Designing an antibody Fv against plasmid maintenance system killer

Target, plasmid maintenance system killer from Bdellovibrionales: MIKDFSNKLASDLYHKGSCKGLPRQYWLRAIHLLEVMDAVESFEELKRQGFPPSVRLHPLAGKRKGEWAIDIHKISGWRITFRFEQSEFVDVKVEDYH

Starting Fv, numbered sequentially along each chain: VH: DVQLQESGPSLVKPSQTLSLTCSVTGDDFAERAYSWIRKFPGNRLEYMGYVTALGITSYNPSLKSRISITRDTSKNQYYLDLNSVTTEDTATYYCANLLLSYWGQGTLVTVSA VL: DIVLTQSPATLSVTPGNSVSLSCRASQSVDFYLHWYQQKSHESPRLLIKAAKQLASGIPSRFSGSGSGTDFTLSINSVETEDFGMYFCQQGYNLPLTFGGGTKLEIK

The predicted pose of the binder on its target:
Amino acid sequence: MIKDFSNKLASDLYHKGSCKGLPRQYWLRAIHLLEVMDAVESFEELKRQGFPPSVRLHPLAGKRKGEWAIDIHKISGWRITFRFEQSEFVDVKVEDYH
Amino acid sequence: DVQLQESGPSLVKPSQTLSLTCSVTGDDFAERAYSWIRKFPGNRLEYMGYVTALGITSYNPSLKSRISITRDTSKNQYYLDLNSVTTEDTATYYCANLLLSYWGQGTLVTVSA
Amino acid sequence: DIVLTQSPATLSVTPGNSVSLSCRASQSVDFYLHWYQQKSHESPRLLIKAAKQLASGIPSRFSGSGSGTDFTLSINSVETEDFGMYFCQQGYNLPLTFGGGTKLEIK
Repeated sequence: MIKDFSNKLASDLYHKGSCKGLPRQYWLRAIHLLEVMDAVESFEELKRQGFPPSVRLHPLAGKRKGEWAIDIHKISGWRITFRFEQSEFVDVKVEDYH
Repeated sequence: DVQLQESGPSLVKPSQTLSLTCSVTGDDFAERAYSWIRKFPGNRLEYMGYVTALGITSYNPSLKSRISITRDTSKNQYYLDLNSVTTEDTATYYCANLLLSYWGQGTLVTVSA
Repeated sequence: DIVLTQSPATLSVTPGNSVSLSCRASQSVDFYLHWYQQKSHESPRLLIKAAKQLASGIPSRFSGSGSGTDFTLSINSVETEDFGMYFCQQGYNLPLTFGGGTKLEIK
């Protein structure tokens, strides 16, 4: 389950179905990914069930250690990042990596 | 419980505008996006388009010169207008949320002279 | 537009047996493939989202598999309430598109 969002882009996508910043071609994909995260009962279930290679669930390193990412679109660098705490997804955001 | 209910005429003449209303209850309408879908005789489903909470629309290119989707948050309603209909527009019309996880009951619209 | 091809068009089954329904996409849709059930005189009901995820309230005898272009809906031990139409739908690219459906009927 998603507890909270840390940027307006992710929050608007999930709640309003639109946002400023993400190209419109990726909106429905990003919203689907957010719904998958919200419906999952645990992070271990998400990891166990697997994703297609294009999603690329992976941990972040360095200053962002403790965060995880999944790709909305790998080539463009658009992704969803989050932490997993107390059985919930927290600090969920949509960002352009690079 | 979220309920979506289509309403409008069941019979429309060719060349006229098909106009439908979806009334939404039990949902946070002001914060939600919604879709229109139709099912032709013979079980073919066609996605028509959506309108977001901010009023942004996207239409199936096969319909884009004829279709308009609008909303009225004060009434918890959104609307479909399909211009210049022909008998090929005879279908059951459904309203649904953006990702199609909950649907209305559907309303049959017949286009006939 | 992404074309979704469902097979078979009709599937006859005796209750208690298991079945698999196929959906093939004309290009990759990753895992953005959803399954719906529609019984006579009802609206479509979401069964499986994102290829594999069971929708809320759907019995565990339903399951989904696949990614990319080839997807399967499986029903383990079909019950009489399961007869009707089944559609796949892709959410990868606009416009969203549906398969032509598979009719599941009693043998």

All structures and outcomes here were predicted by a model, and real binding may differ.

Design 1. The swap heavy L54D replaced a CDR-H2 leucine that only grazed target Ser18. The result was a far better predicted binder and became the parent sequence. Heavy Asp54 lightly touched target Lys16 as well as Ser18. A negative carboxylate probably suited the neighboring positive lysine and polar serine better than a hydrophobic side chain had.

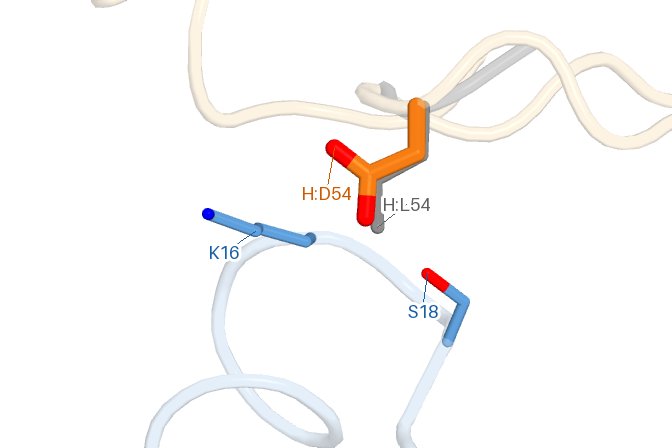
Heavy L54D, with the old side chain in gray, the new one in orange and target Lys16 and Ser18 in blue. These views use one predicted model apiece and draw its polar contacts as dashes; a bond that most other predictions lack is treated as absent in the text.

Design 2. Heavy D54A trimmed that aspartate, beside target Lys16 and Ser18, to alanine. This was a far poorer predicted binder, so the aspartate stayed. Alanine brushed only Ser18. Farther away, light Phe31 lost contact with target Phe51, and light His34 lost its hydrogen bond to target His32. The earlier gain therefore seemed to come from adding aspartate, beyond simply removing leucine's bulk.

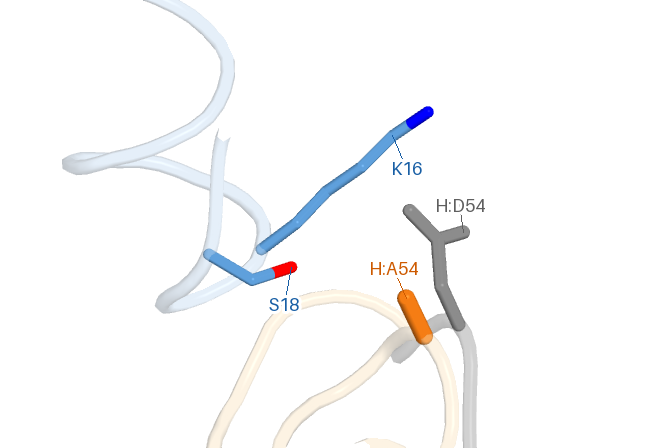
Heavy D54A beside target Lys16 and Ser18.

Design 3. Heavy T52Y was paired with light G91H. Heavy Thr52 had rested against target Gly17 and Ser18, while light Gly91, in CDR-L3, skimmed target Leu28 and His32. The pair gave a far poorer predicted binder and was dropped. The tyrosine also reached target Trp27, which heavy Ile56 no longer contacted. The histidine grazed target Leu28 and Arg29, and light His34 lost its hold on target His32. Either enlargement could have crowded its neighbors.

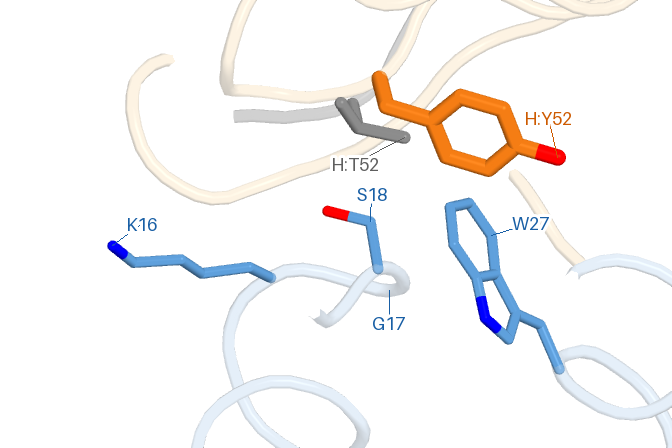
Heavy T52Y, from the paired swaps, with target Lys16, Gly17, Ser18 and Trp27.

Design 4. Heavy T52Y was then made alone, replacing the same CDR-H2 threonine against target Gly17 and Ser18. It yielded a poorer predicted binder than the parent sequence and was not kept. Tyrosine again took over target Trp27 from heavy Ile56, and the backbone hydrogen bond between heavy Ala53 and target Lys16 disappeared, although heavy Arg32 gained a bond to the backbone of target His15. The ring probably disturbed the loop's fit. The milder setback suggested that light G91H had added harm in design 3.

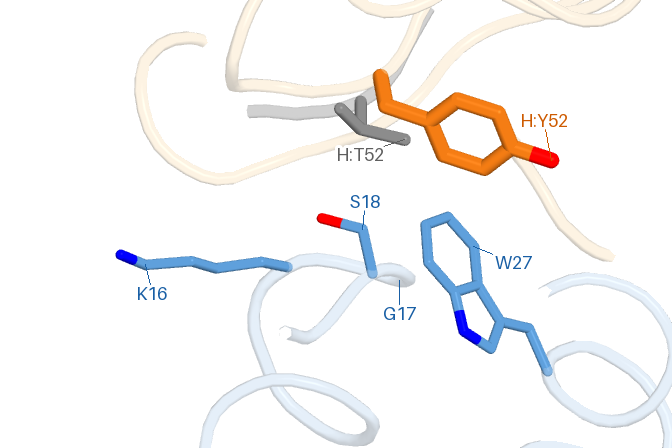
Heavy T52Y alone, with target Lys16, Gly17, Ser18 and Trp27.

Design 5. Light Y32K changed a CDR-L1 tyrosine lying against target Arg29 and His32. A far poorer predicted binder resulted, and tyrosine was retained. The complex could not be modelled reliably, leaving the lysine's contacts unknown. Losing a broad ring and placing positive charge near an arginine were both plausible costs.

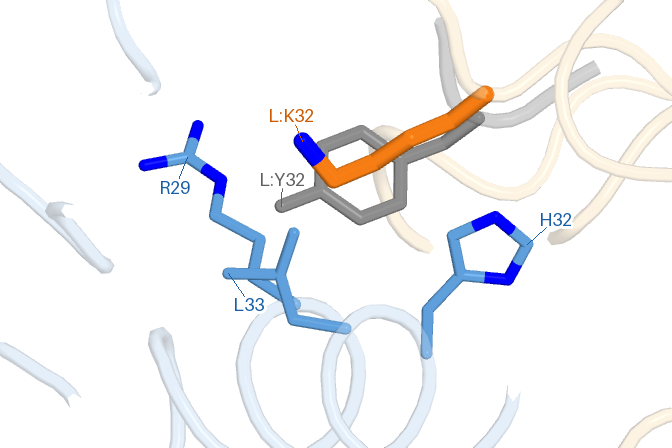
Light Y32K with target Arg29, His32 and Leu33.

Design 6. Heavy R32K and light L94F came together. The CDR-H1 arginine had brushed target His15 and Lys16, and the CDR-L3 leucine had sat against target Leu28. This design was a poorer predicted binder and was set aside. The lysine grazed only His15 and the phenylalanine found no consistent partner, though heavy Ser58 gained a hydrogen bond to target Arg24. Reduced hydrophobic cover on Leu28 may have mattered, but neither swap was tested alone.

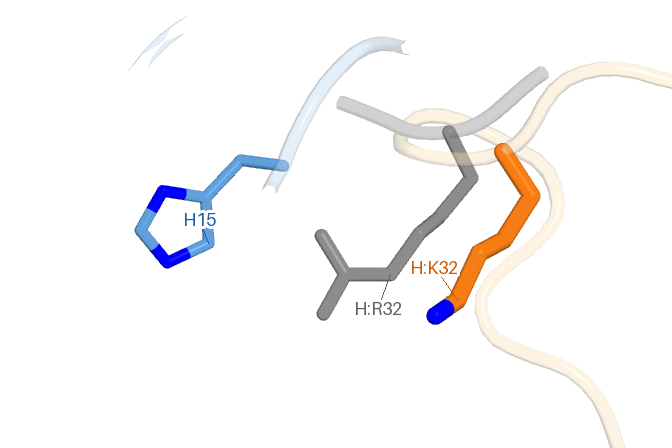
Heavy R32K beside target His15.

Design 7. Heavy E31K accompanied light F31L. Heavy Glu31, in CDR-H1, had lightly touched target His15 and Lys16, while light Phe31, in CDR-L1, met a hydrophobic patch of target Leu33, Phe51, Pro52 and Val55. Together they made a better predicted binder, the new parent sequence. Heavy Lys31 formed a hydrogen bond with target Lys16, backbone to backbone. Light Leu31 kept the whole patch, and light Asp30 gained contact with target Val55. The new bond or an easier fit for the smaller leucine could have helped, but their contributions could not be separated.

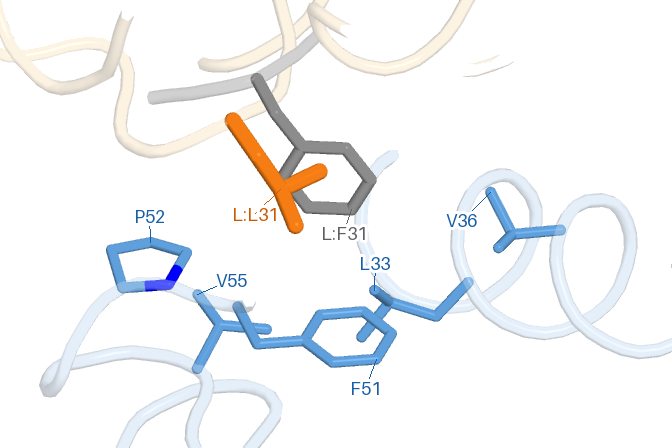
Light F31L among target Leu33, Val36, Phe51, Pro52 and Val55.

Design 8. Light Y32H replaced the tyrosine, which now contacted target Arg29, His32 and Leu33. The histidine version was a poorer predicted binder and was discarded. It kept those partners, but light Asp30 slipped away from target Val55. The smaller polar ring seemed only a partial substitute for tyrosine.

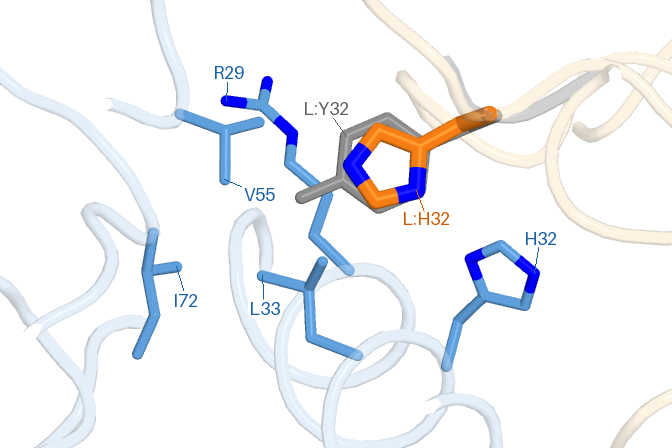
Light Y32H with target Arg29, His32, Leu33, Val55 and Ile72.

Design 9. Heavy D54E lengthened the aspartate, which in this parent sequence formed a salt bridge with target Lys16. The design was a far poorer predicted binder, so aspartate remained. Glutamate preserved the bridge and lay against the lysine, while light Asp30 lost target Val55. These contacts did not explain so large a drop, though the longer, more flexible side chain may have been harder to accommodate.

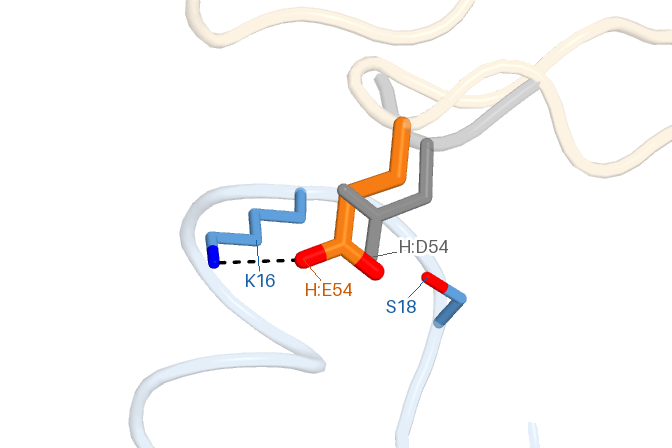
Heavy D54E beside target Lys16 and Ser18.

Design 10. Heavy Y50F was combined with light Q53A. The CDR-H2 tyrosine had skimmed target Arg24, Trp27 and Leu28, and the CDR-L2 glutamine had leaned on target Val36 and hydrogen-bonded to its backbone. The combination, a far poorer predicted binder, was rejected. Phenylalanine settled against target Leu28 as light Leu94 lost it, and alanine made no lasting contact. Removing the glutamine's bond was a likely cost, although either swap could have been responsible.

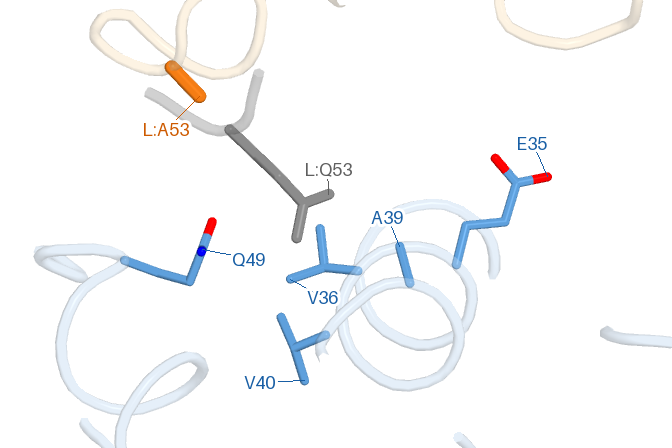
Light Q53A with target Glu35, Val36, Ala39, Val40 and Gln49.

Design 11. Light D30W replaced the CDR-L1 aspartate that hydrogen-bonded to target Ser54 and touched Val55. It produced a far poorer predicted binder and was not carried forward. Tryptophan spread across target Leu33, Val36, Phe51, Pro52 and Val55 and bonded to the Gly50 backbone. However, the Ser54 bond vanished, light Leu31 lost target Leu33 and Val55, and light His34 lost its bond to target His32. The large ring apparently won its contacts at the expense of better-fitting ones.

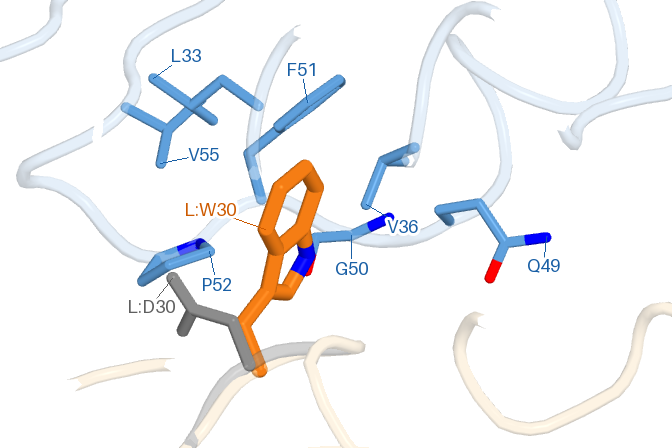
Light D30W near target Leu33, Val36, Gly50, Phe51, Pro52 and Val55, with the old binder overlaid on the new pose.

Design 12. Light K52S shortened a CDR-L2 lysine that only just reached target Gln49 and Gly50. This was a far poorer predicted binder, and the lysine stayed. Serine had no stable contact with the target, and light Asp30 lost target Val55. Such small changes left the size of the effect unexplained.

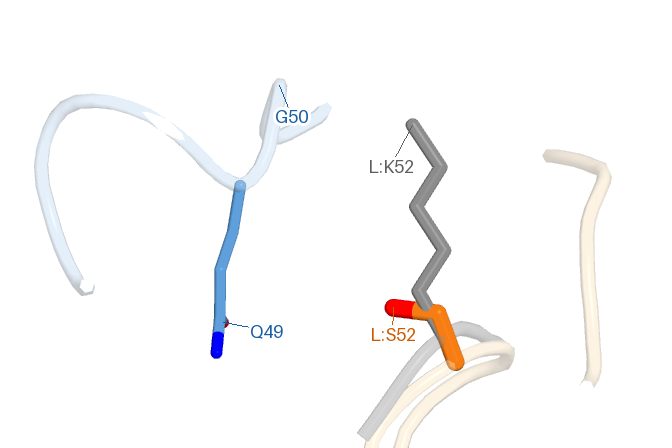
Light K52S beside target Gln49 and Gly50.

Design 13. Light L31D and light G91N altered the leucine on the target's hydrophobic patch and the glycine grazing target Leu28, Arg29 and His32. They gave a far poorer predicted binder, and neither was kept. The binding pose moved, with light Asp31 forming a salt bridge to target Lys16 and light Asn91 hydrogen-bonding to target His15. Burying a charge among hydrophobic residues is costly and may have driven the move, but crowding at light position 91 was also possible.

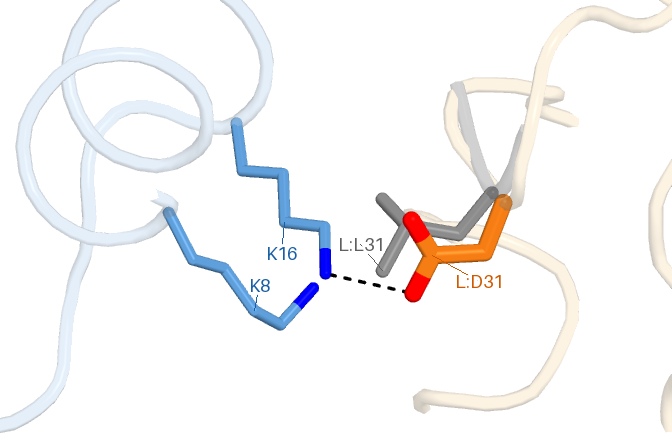
Light L31D near target Lys8 and Lys16, with the old binder overlaid on the new pose.

Design 14. Light D30N put a neutral amide in place of the carboxylate beside target Ser54 and Val55. The outcome was a poorer predicted binder, leaving the parent sequence unchanged. Asparagine kept the Ser54 hydrogen bond but lost Val55. Light Leu94 also lost target Leu28, while light Lys52 gained a bond to the backbone of target Gln49. Aspartate's charge may have helped position the loop.

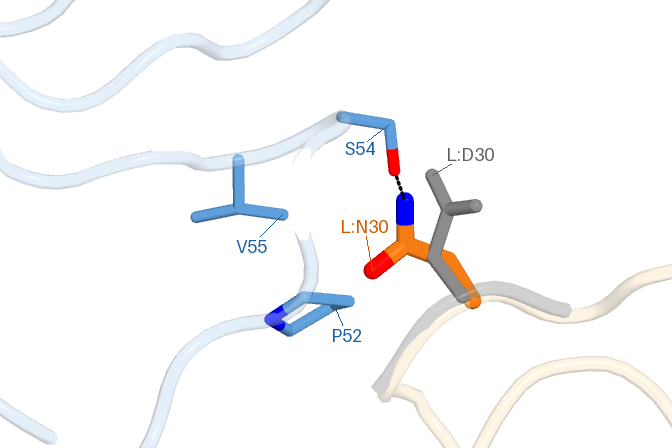
Light D30N with target Pro52, Ser54 and Val55.

Design 15. Heavy S58T added a methyl group to a CDR-H2 serine in glancing contact with target Arg24. It made a poorer predicted binder and was dropped. Threonine touched Arg24 just as lightly, but light Leu94 lost target Leu28. The branched side chain perhaps nudged the neighboring light-chain loop.

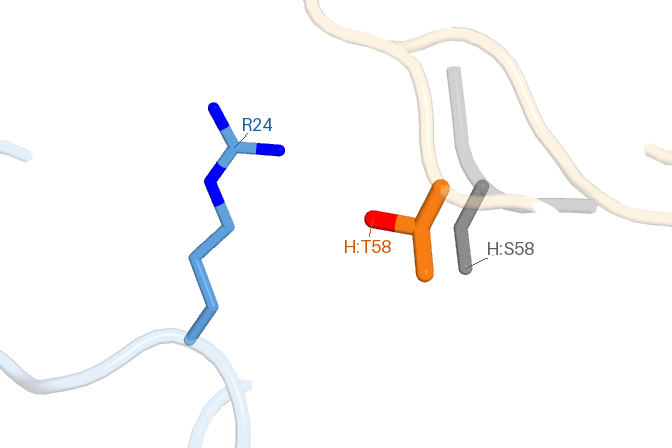
Heavy S58T beside target Arg24.

Design 16. Light Y32F removed the hydroxyl from the tyrosine against target Arg29, His32 and Leu33. The phenylalanine version was a far poorer predicted binder and was not adopted. Its ring kept the same partners, although light Leu31 lost target Val55. Since histidine had cost less, a ring with a polar group seemed preferred, but no modelled hydrogen bond to the target explained why.

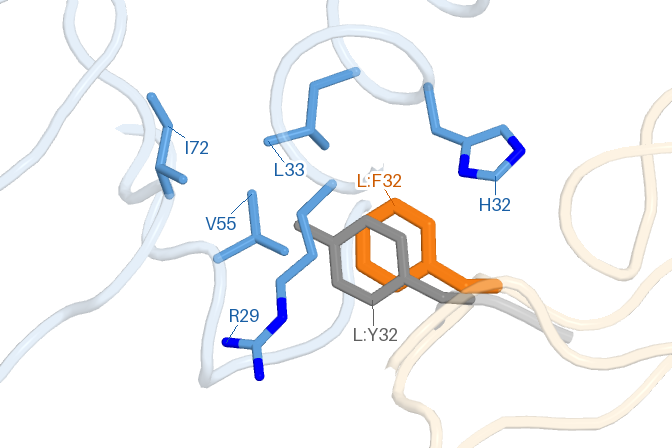
Light Y32F with target Arg29, His32, Leu33, Val55 and Ile72.

Design 7 was the best overall. Carrying heavy E31K, heavy L54D and light F31L, it was a far better predicted binder than the starting Fv, with a confidently modelled interface.

Final sequence: VH: DVQLQESGPSLVKPSQTLSLTCSVTGDDFAKRAYSWIRKFPGNRLEYMGYVTADGITSYNPSLKSRISITRDTSKNQYYLDLNSVTTEDTATYYCANLLLSYWGQGTLVTVSA VL: DIVLTQSPATLSVTPGNSVSLSCRASQSVDLYLHWYQQKSHESPRLLIKAAKQLASGIPSRFSGSGSGTDFTLSINSVETEDFGMYFCQQGYNLPLTFGGGTKLEIK

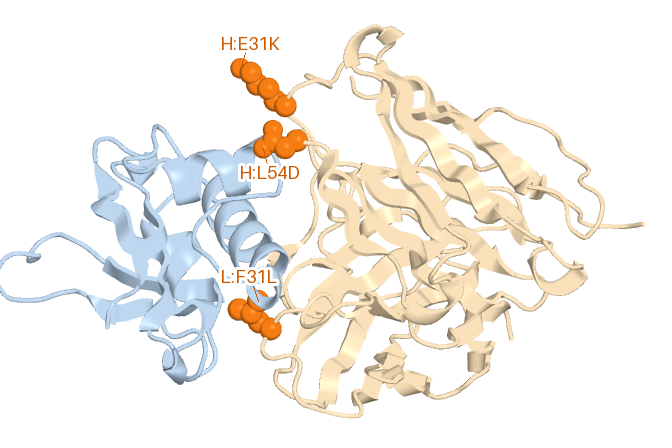
The final complex, with the target in pale blue, the binder in pale orange and the side chains changed from the start as orange spheres.

Against this target, the predictions favored a short acidic side chain at heavy position 54, facing target Lys16, where leucine, alanine and glutamate all fell well short. Backbone hydrogen bonds from heavy Lys31 and Ala53 held the same lysine, and a compact heavy Thr52 left target Trp27 to heavy Ile56.

Along the target helix, the favored model placed heavy Leu98 and light Leu94 and Leu96 around target Leu28, with heavy Leu99 against target Ile31, His32 and Glu35. Hydrogen bonds joined light Tyr92 and Asn93 to target Arg29, light His34 to target His32, and light Gln53 to the backbone of target Val36, though none of these positions was tested alone. In light CDR-L1, the predictions favored aspartate at 30, a hydrophobic residue at 31 for the patch around target Phe51, and tyrosine at 32.

They disfavored large rings at heavy 52 and light 30, branching at heavy 58 and shortening light Lys52 to serine. Paired swaps also cautioned against negative charge at light 31 and enlarging light Gly91. Extra contacts did not ensure a better predicted binder, particularly when they displaced those of a neighbor.